The binder covers a largely hydrophobic surface of the target, formed by several helices and adjoining loops, with lysines at its edges. The target is a protein, or possibly one domain of it, encoded in segment 11/17 of the Photorhabdus luminescens subsp. laumondii TTO1 genome. The binder is a 114-residue nanobody, numbered sequentially rather than by an antibody scheme. All structures and binding outcomes here are computed predictions, not assay measurements.

Target sequence: MHNDKTDAYVKRFNQVFNYIERHLDEPLTLEQLSEVANFSRYHFHRQFANYCGIPVGRYIQLMRLKRASYLHYLNFVHEVATHELLTDIYLPLK

Starting design: DVQLQESGGGLVQAGGSLRLSCAASGSIRSFFNVGWWRQAPGKEREFVARIILGSEADLADSVKGRFTISIDSAENTLALQMNRLKPEDTAVYYCFALDNGFYWGQGTQVTVSS

Modelled complex:
């Protein structure tokens, strides 16, 4: 279904997400990200928080943690695969 | 690439209840944000409810006390329980996820008759 305003914001923010992912191990500034989105700094910060539910700085922090956790996960999967012969420590208590 | 599929929409009388469900191709618990947005005819899409990773559920003021959002980890689905529905809740409801980008479902229609 057509939604001109939301679709426009989604397209611009997808460019920002791609930029962040490609430059995640580098310093990232609000100026760089707002320029990628072609927004003013204030408008970018406000709309990013509105659609994402978190400030862009927090999003970047979480993406960096996710990348770091993935590397630990790869090492951990090797150990867990060995351990699964003895126990199911993943078993969801939830 | 995350794929989202909504279900559970329909026609209901005011005061009634509906439960929406969203199935995801990726692990819902790994997303930074999962939730529901809605769009009434002629209006902009608006936030309804979300679960932010590491935080409690966040709901729009207009639905607090009436709607509940939850994740079923075993089924890998996101649910929206909608109680005491009003005609102004009539909209297309979209499942939404934030991960390395924005991901949206195709939407499911909810119509509340007066």

At the start, the binder's CDR1 residue Phe32 rests against target Tyr59, Leu62 and Met63. CDR2 meets target Gly53 and Ile54, while CDR3 spans the target from Val10 and Phe17 to Lys66. Framework residues Trp37, Arg45 and Trp104 cover target Tyr51, Thr6 and Val10. All mutations are in the binder, and each trial builds on, and is compared with, the best design so far.

The Asn33Val variant is predicted to bind the target better. In CDR1, Asn33 hydrogen-bonds to the backbone of target Cys52, whereas valine only grazes Cys52 and Ile54. Binder Leu98 also gains contact with target Ile54. A compact, branched side chain probably suits this hydrophobic spot, and Val33 is carried forward.

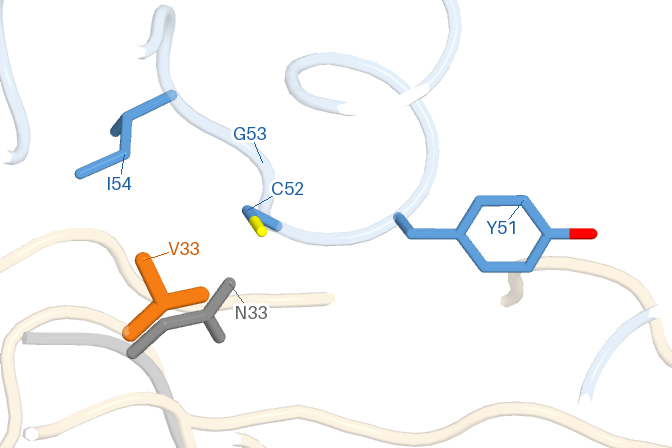
Asn33Val beside target Tyr51, Cys52, Gly53 and Ile54, with the old side chain gray, the new one orange and target residues blue. Here and below, any dashes link polar atoms that lie close in one sampled model; the text goes by what most predictions agree on, which may be fewer bonds.

The Phe32Trp + Asp99His variant is predicted to perform worse than the best design so far. Tryptophan meets the same target residues as phenylalanine: Tyr59, Leu62, Met63 and Lys66. In CDR3, His99 keeps the backbone hydrogen bond to target Tyr59 but replaces the salt bridge to Lys66 with simple contact. Binder Ile52 loses target Ile54. Either mutation could be responsible.

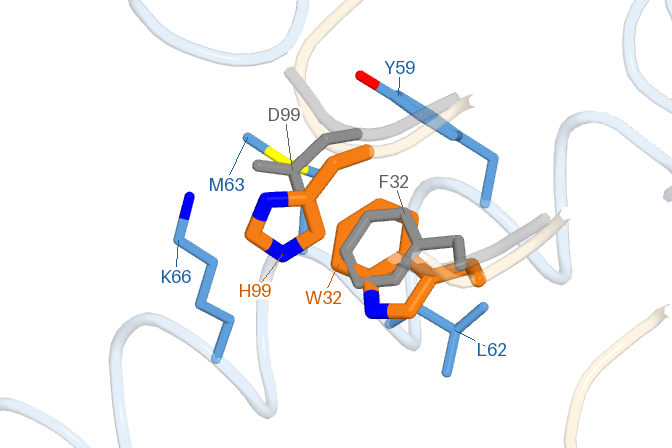
Phe32Trp + Asp99His with target Tyr59, Leu62, Met63 and Lys66.

Arg50His is expected to weaken the complex greatly. In this design, CDR2's Arg50 lies against target Gly53 and hydrogen-bonds to the backbone of target Asn50. With histidine, no reliable binding arrangement emerges. The shorter ring may be unable to reproduce arginine's reach and hydrogen bonding.

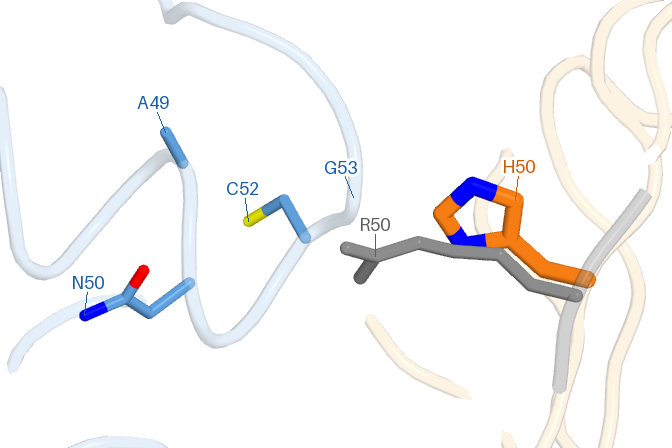
Arg50His near target Ala49, Asn50, Cys52 and Gly53.

The computed verdict on Phe102Leu is improved binding. The CDR3 phenylalanine touches target Val10, Phe13, Phe17, Tyr51 and Cys52, while leucine retains only Phe17 and Cys52. Lost contacts do not explain a gain, though a smaller, more flexible hydrophobe may settle more easily among these aromatic rings. Leu102 joins Val33 in the best design so far.

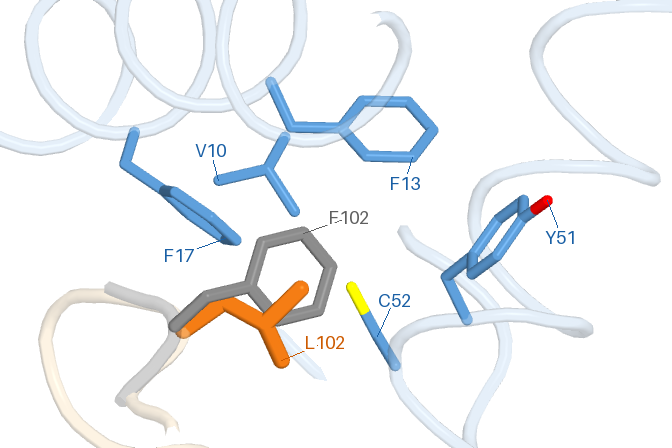
Phe102Leu among target Val10, Phe13, Phe17, Tyr51 and Cys52.

On this prediction, Gly101Tyr would make binding weaker. The CDR3 glycine only skims target Phe17 and Tyr59, whereas tyrosine lies against Asn14 and Phe17. Binder Asn100 gains a hydrogen bond to target Lys66, but Leu102 loses target Cys52. In this version of the loop, the added ring may come at the expense of its neighbour's fit.

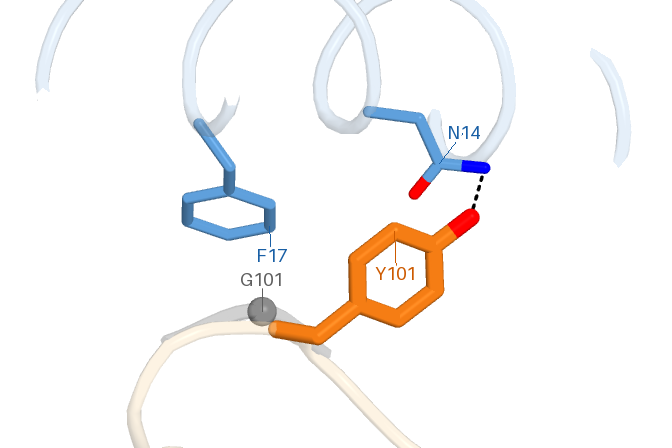
Gly101Tyr beside target Asn14 and Phe17.

With Val33Thr, the predicted affinity stays about where it was. Val33 now sits against target Ile54; threonine exchanges that contact for a hydrogen bond to the backbone of Cys52, and binder Ile52 also loses Ile54. Since asparagine makes that bond too, the branched shape shared by valine and threonine may matter more than polarity. Valine stays.

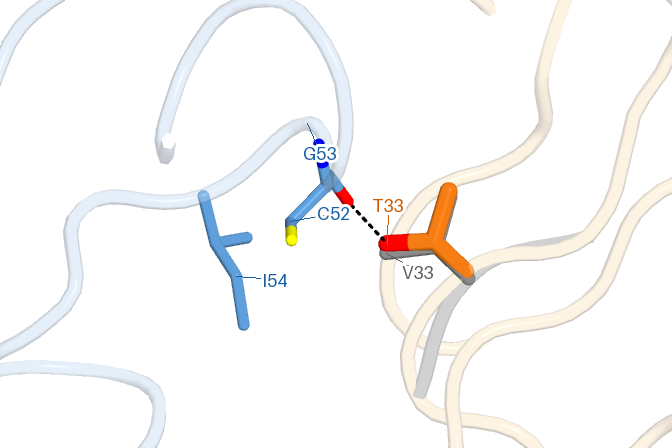
Val33Thr near target Cys52, Gly53 and Ile54.

The Ser30Tyr + Phe32Trp variant is predicted to bind worse. CDR1's Ser30 has no lasting target contact, but tyrosine reaches Val77, His78 and Ala81, hydrogen-bonding to His78. Trp32 trades target Lys66 for Tyr73, with another hydrogen bond. The binder repositions, bringing its Leu53 against target Val77 and Val80, while Val33 and Ile52 leave target Ile54 and Asp99 loses its bond to target Tyr59. The new contacts apparently fail to compensate.

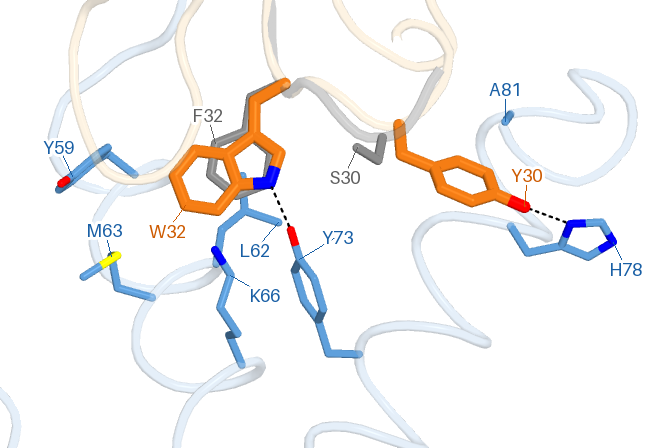
Ser30Tyr + Phe32Trp near target Tyr59, Tyr73, His78 and Ala81, with the old binder laid onto the new pose.

In the prediction, the Asp99Asn variant performs on par with the best design so far. Removing the charge ends the salt bridge to target Lys66, while the backbone hydrogen bond to Tyr59 survives. The bridge therefore seems to contribute little, as is common for ion pairs that compete with water. Asp99 remains in place.

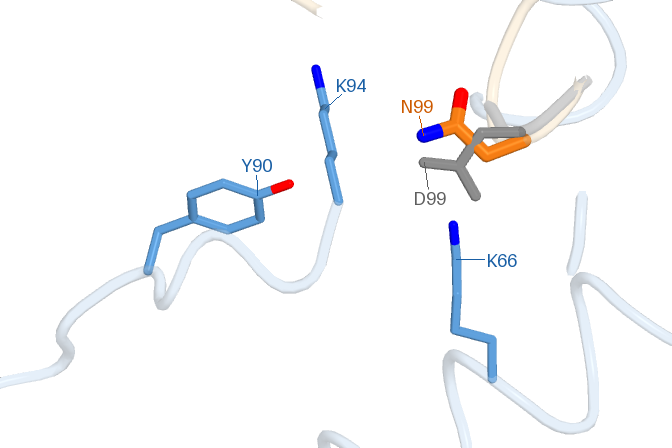
Asp99Asn with target Lys66, Tyr90 and Lys94.

Phe32Gln + Gly101Ser is expected to weaken the complex substantially. Glutamine loses target Tyr59 and merely brushes Leu62, Met63 and Lys66, while Ser101 finds no steady partner. The binder moves: its Trp37 leaves target Tyr51 for Ala49 and Gly53, and its Leu98 loses target Phe17 and Cys52. A new salt bridge from binder Glu44 to target Arg46 does not rescue it. A polar amide on a hydrophobic patch is a plausible cause, though serine's share is unknown.

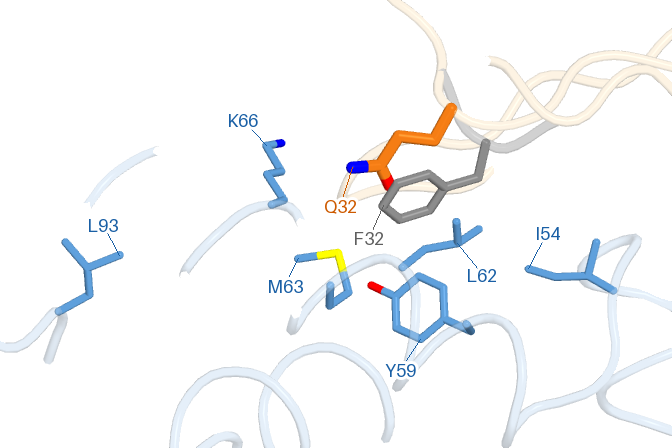
Phe32Gln near target Ile54, Tyr59, Leu62, Met63 and Lys66.

The computed verdict on Arg50Trp + Gly101Tyr is sharply reduced binding. Arginine's contact with target Gly53 and glycine's light touch on Phe17 and Tyr59 give way to a complex too uncertain to interpret. Gly101Tyr alone is unfavourable in this background, but less so, which suggests that tryptophan adds to the damage.

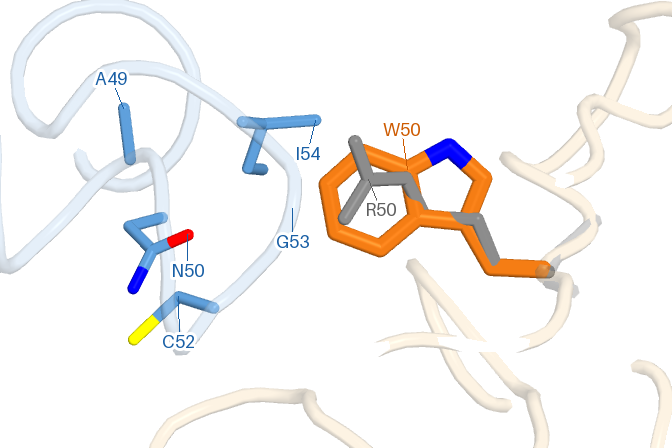
Arg50Trp near target Asn50, Gly53 and Ile54, with the variant laid onto the earlier design's pose.

On this prediction, Leu53Ile + Leu102Arg would make binding much weaker. In CDR2, isoleucine reaches target Leu62 where leucine has no stable contact. Arg102 abandons target Phe17 and Cys52 to lie against Tyr51 and hydrogen-bond to its backbone. The binder reorients, and its Trp37, Arg45 and Arg50 lose target Tyr51, Thr6 and Gly53, respectively. Placing a charge in a hydrophobic site is the likelier problem, although neither mutation is tried alone.

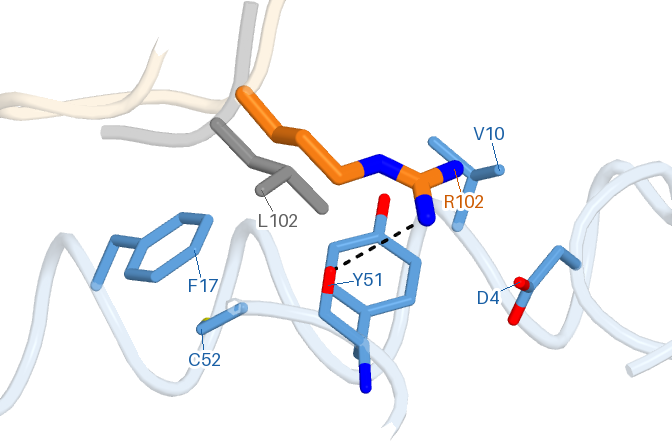
Leu102Arg among target Asp4, Val10, Phe17, Tyr51 and Cys52.

With Phe32Lys + Asp99Trp, the predicted affinity falls steeply. Lysine keeps only a faint contact with target Tyr59, and Trp99 holds neither the backbone bond to Tyr59 nor the bridge to Lys66. As the binder slips, its Val33 and Leu98 lose target Ile54 and its Arg45 loses target Thr6. A positive charge on the hydrophobic patch near Lys66 and extra bulk in CDR3 could both contribute.

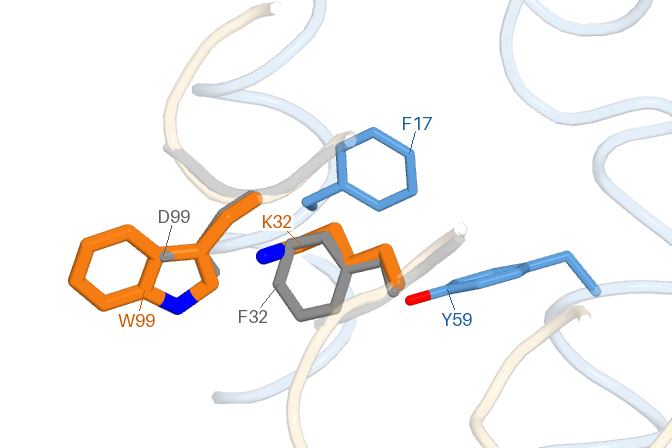
Phe32Lys + Asp99Trp with target Phe17 and Tyr59, the old binder laid onto the new pose.

The Asp99Gly + Leu102Ile variant is predicted to bind the target better. Glycine gives up the salt bridge to target Lys66 but keeps the bond to Tyr59, which needs only the backbone. Isoleucine holds target Phe17 and Cys52 and adds Val10. Better hydrophobic fit, a freer loop or both may explain the gain. The pair is carried forward alongside Val33.

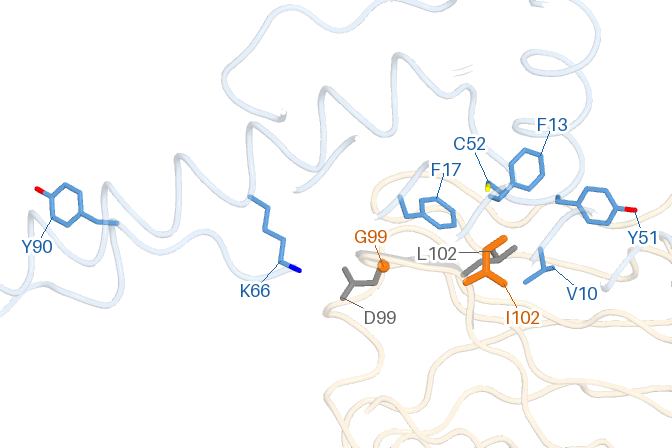
Asp99Gly + Leu102Ile with target Val10, Phe17, Cys52 and Lys66.

The Gly99Ala variant is predicted to perform about as well as the best design so far. The backbone bond to target Tyr59 persists, and framework Gln39 gains a hydrogen bond to target Asp4 without evident benefit. Glycine's special flexibility thus appears unnecessary here, though Gly99 is retained.

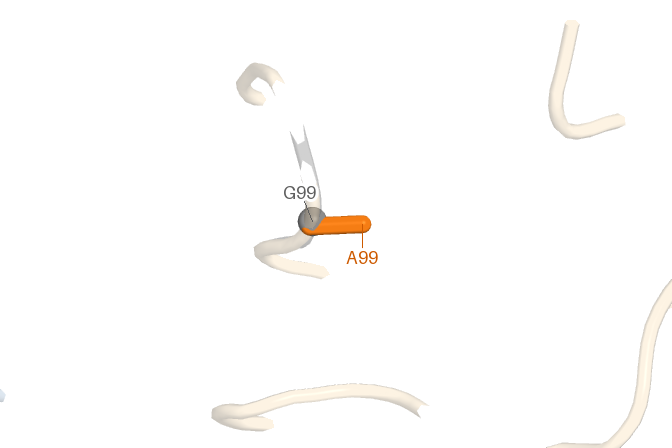
Gly99Ala, with no target residue close enough to be drawn.

Gly101Tyr, now alongside Gly99 and Ile102, is expected to leave the complex essentially unchanged. Where glycine skims target Phe17 and Tyr59, tyrosine lies against Phe17 and Asn18 and hydrogen-bonds to Asn18. This time residue 102 keeps target Cys52, which may be why the earlier penalty disappears. The effect evidently depends on the surrounding loop. Gly101 stays.

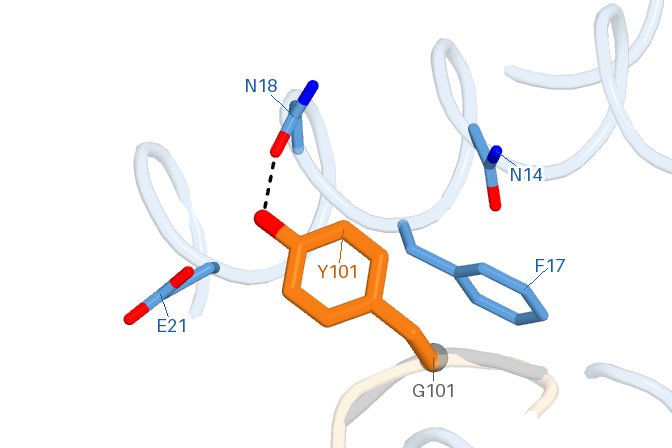
Gly101Tyr beside target Asn14, Phe17, Asn18 and Glu21.

The computed verdict on Gly54Ala is roughly unchanged binding. Neither glycine nor alanine at this CDR2 position makes lasting contact with the target, so the added methyl probably has nothing to gain or disturb. The mutation is not adopted.

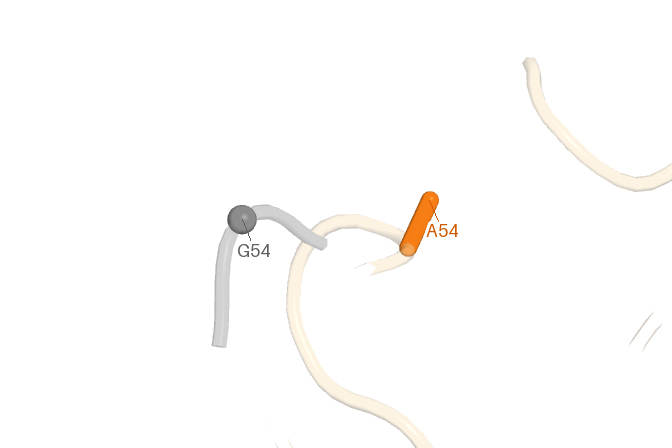
Gly54Ala, with the old binder laid onto the new pose and no target residue close enough to be drawn.

On this prediction, Arg50Lys would make binding far weaker. Lysine keeps both the positive charge and the contact with target Gly53, yet binder Trp37, Arg45 and Ile102 lose target Tyr51, Thr6 and Val10, respectively. Charge alone seems insufficient. Arginine's flat guanidinium group may seat against the target loop in a way that supports the wider interface.

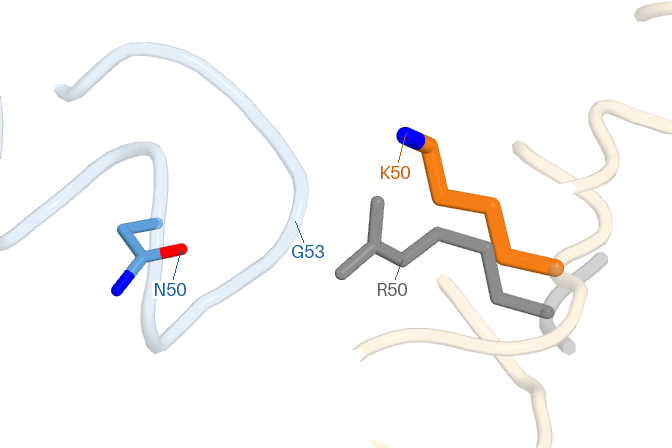
Arg50Lys beside target Asn50 and Gly53.

With Arg50Tyr, the predicted affinity drops sharply. Arginine's contact with target Gly53 is replaced by no dependable docking arrangement at all. A flat ring is apparently no substitute either, suggesting that the site needs arginine's combination of length, shape and polarity.

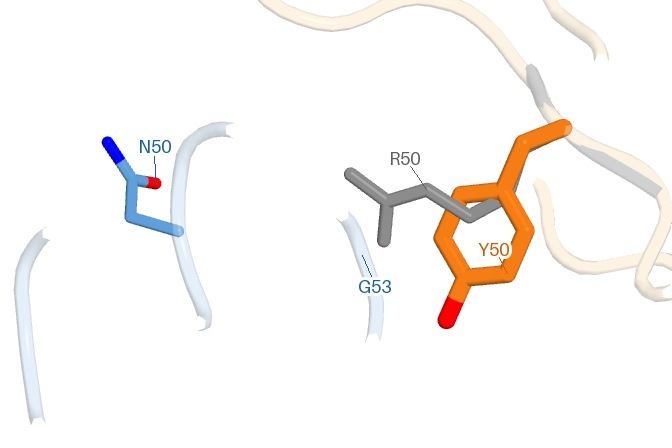
Arg50Tyr near target Asn50 and Gly53, with the variant laid onto the earlier design's pose.

The Phe32Ile variant is predicted to bind much worse. Isoleucine still meets target Tyr59, Leu62 and Met63 but loses Lys66. The binder changes position, gaining a backbone hydrogen bond from its Ser30 to target Lys66, while its Trp37, Arg45 and Arg50 part from target Tyr51, Thr6 and Gly53. Hydrophobicity alone seems inadequate: the size and shape of the phenyl ring probably help set the whole binder's orientation.

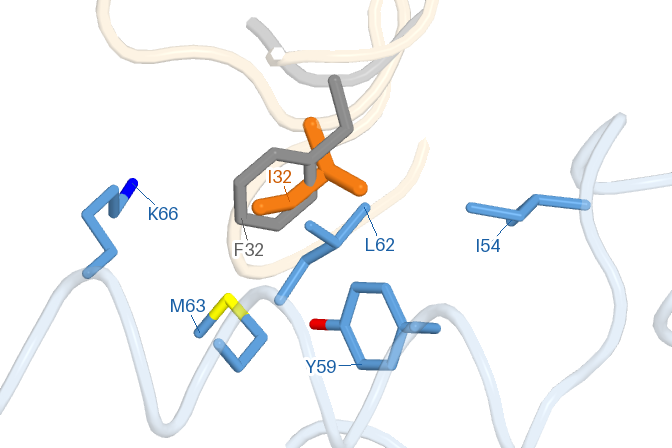
Phe32Ile among target Ile54, Tyr59, Leu62, Met63 and Lys66.

The best design overall carries Asn33Val + Asp99Gly + Phe102Ile. It is predicted to bind far better than the starting design, with a confidently modelled interface.

Final design: DVQLQESGGGLVQAGGSLRLSCAASGSIRSFFVVGWWRQAPGKEREFVARIILGSEADLADSVKGRFTISIDSAENTLALQMNRLKPEDTAVYYCFALGNGIYWGQGTQVTVSS

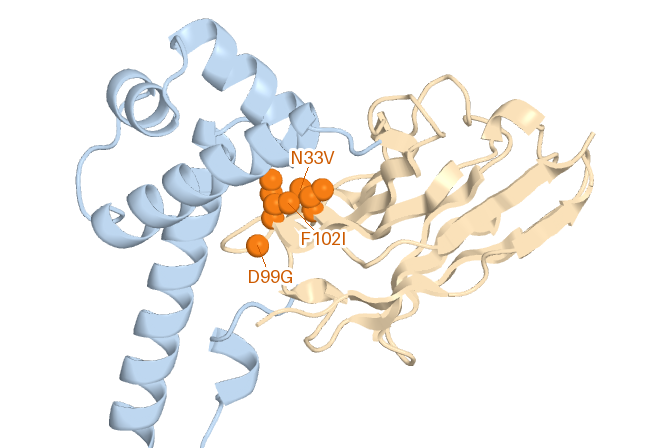
The whole final complex, with the target pale blue, the binder pale orange and side chains that differ from the start as orange spheres.

The predictions favour a binder that keeps Phe32 against target Tyr59, Leu62, Met63 and Lys66, and Arg50 against target Gly53. Every variant replacing either fares worse, even with isoleucine or lysine, respectively. They also favour a small branched residue, valine or threonine, at binder position 33 by the target's Cys52 to Ile54 loop, and an aliphatic one, isoleucine or leucine, at 102 against target Phe17 and Cys52. Position 99 offers its backbone to target Tyr59 and accepts small or modest side chains, with no apparent need for a charge. Binder Trp37, Phe96, Leu98 and Trp104 supply further hydrophobic contact, and Glu44, Arg45 and Ile52 complete the interface, though none of these is varied.

The predictions argue against polar or charged side chains at 32 and 102 and bulky rings at 30 and 99, although that evidence comes from paired mutations. Tyrosine at 101 is neutral at best. Above all, they discourage chasing new contacts that pull the binder off target Tyr51, Gly53, Ile54 and Tyr59.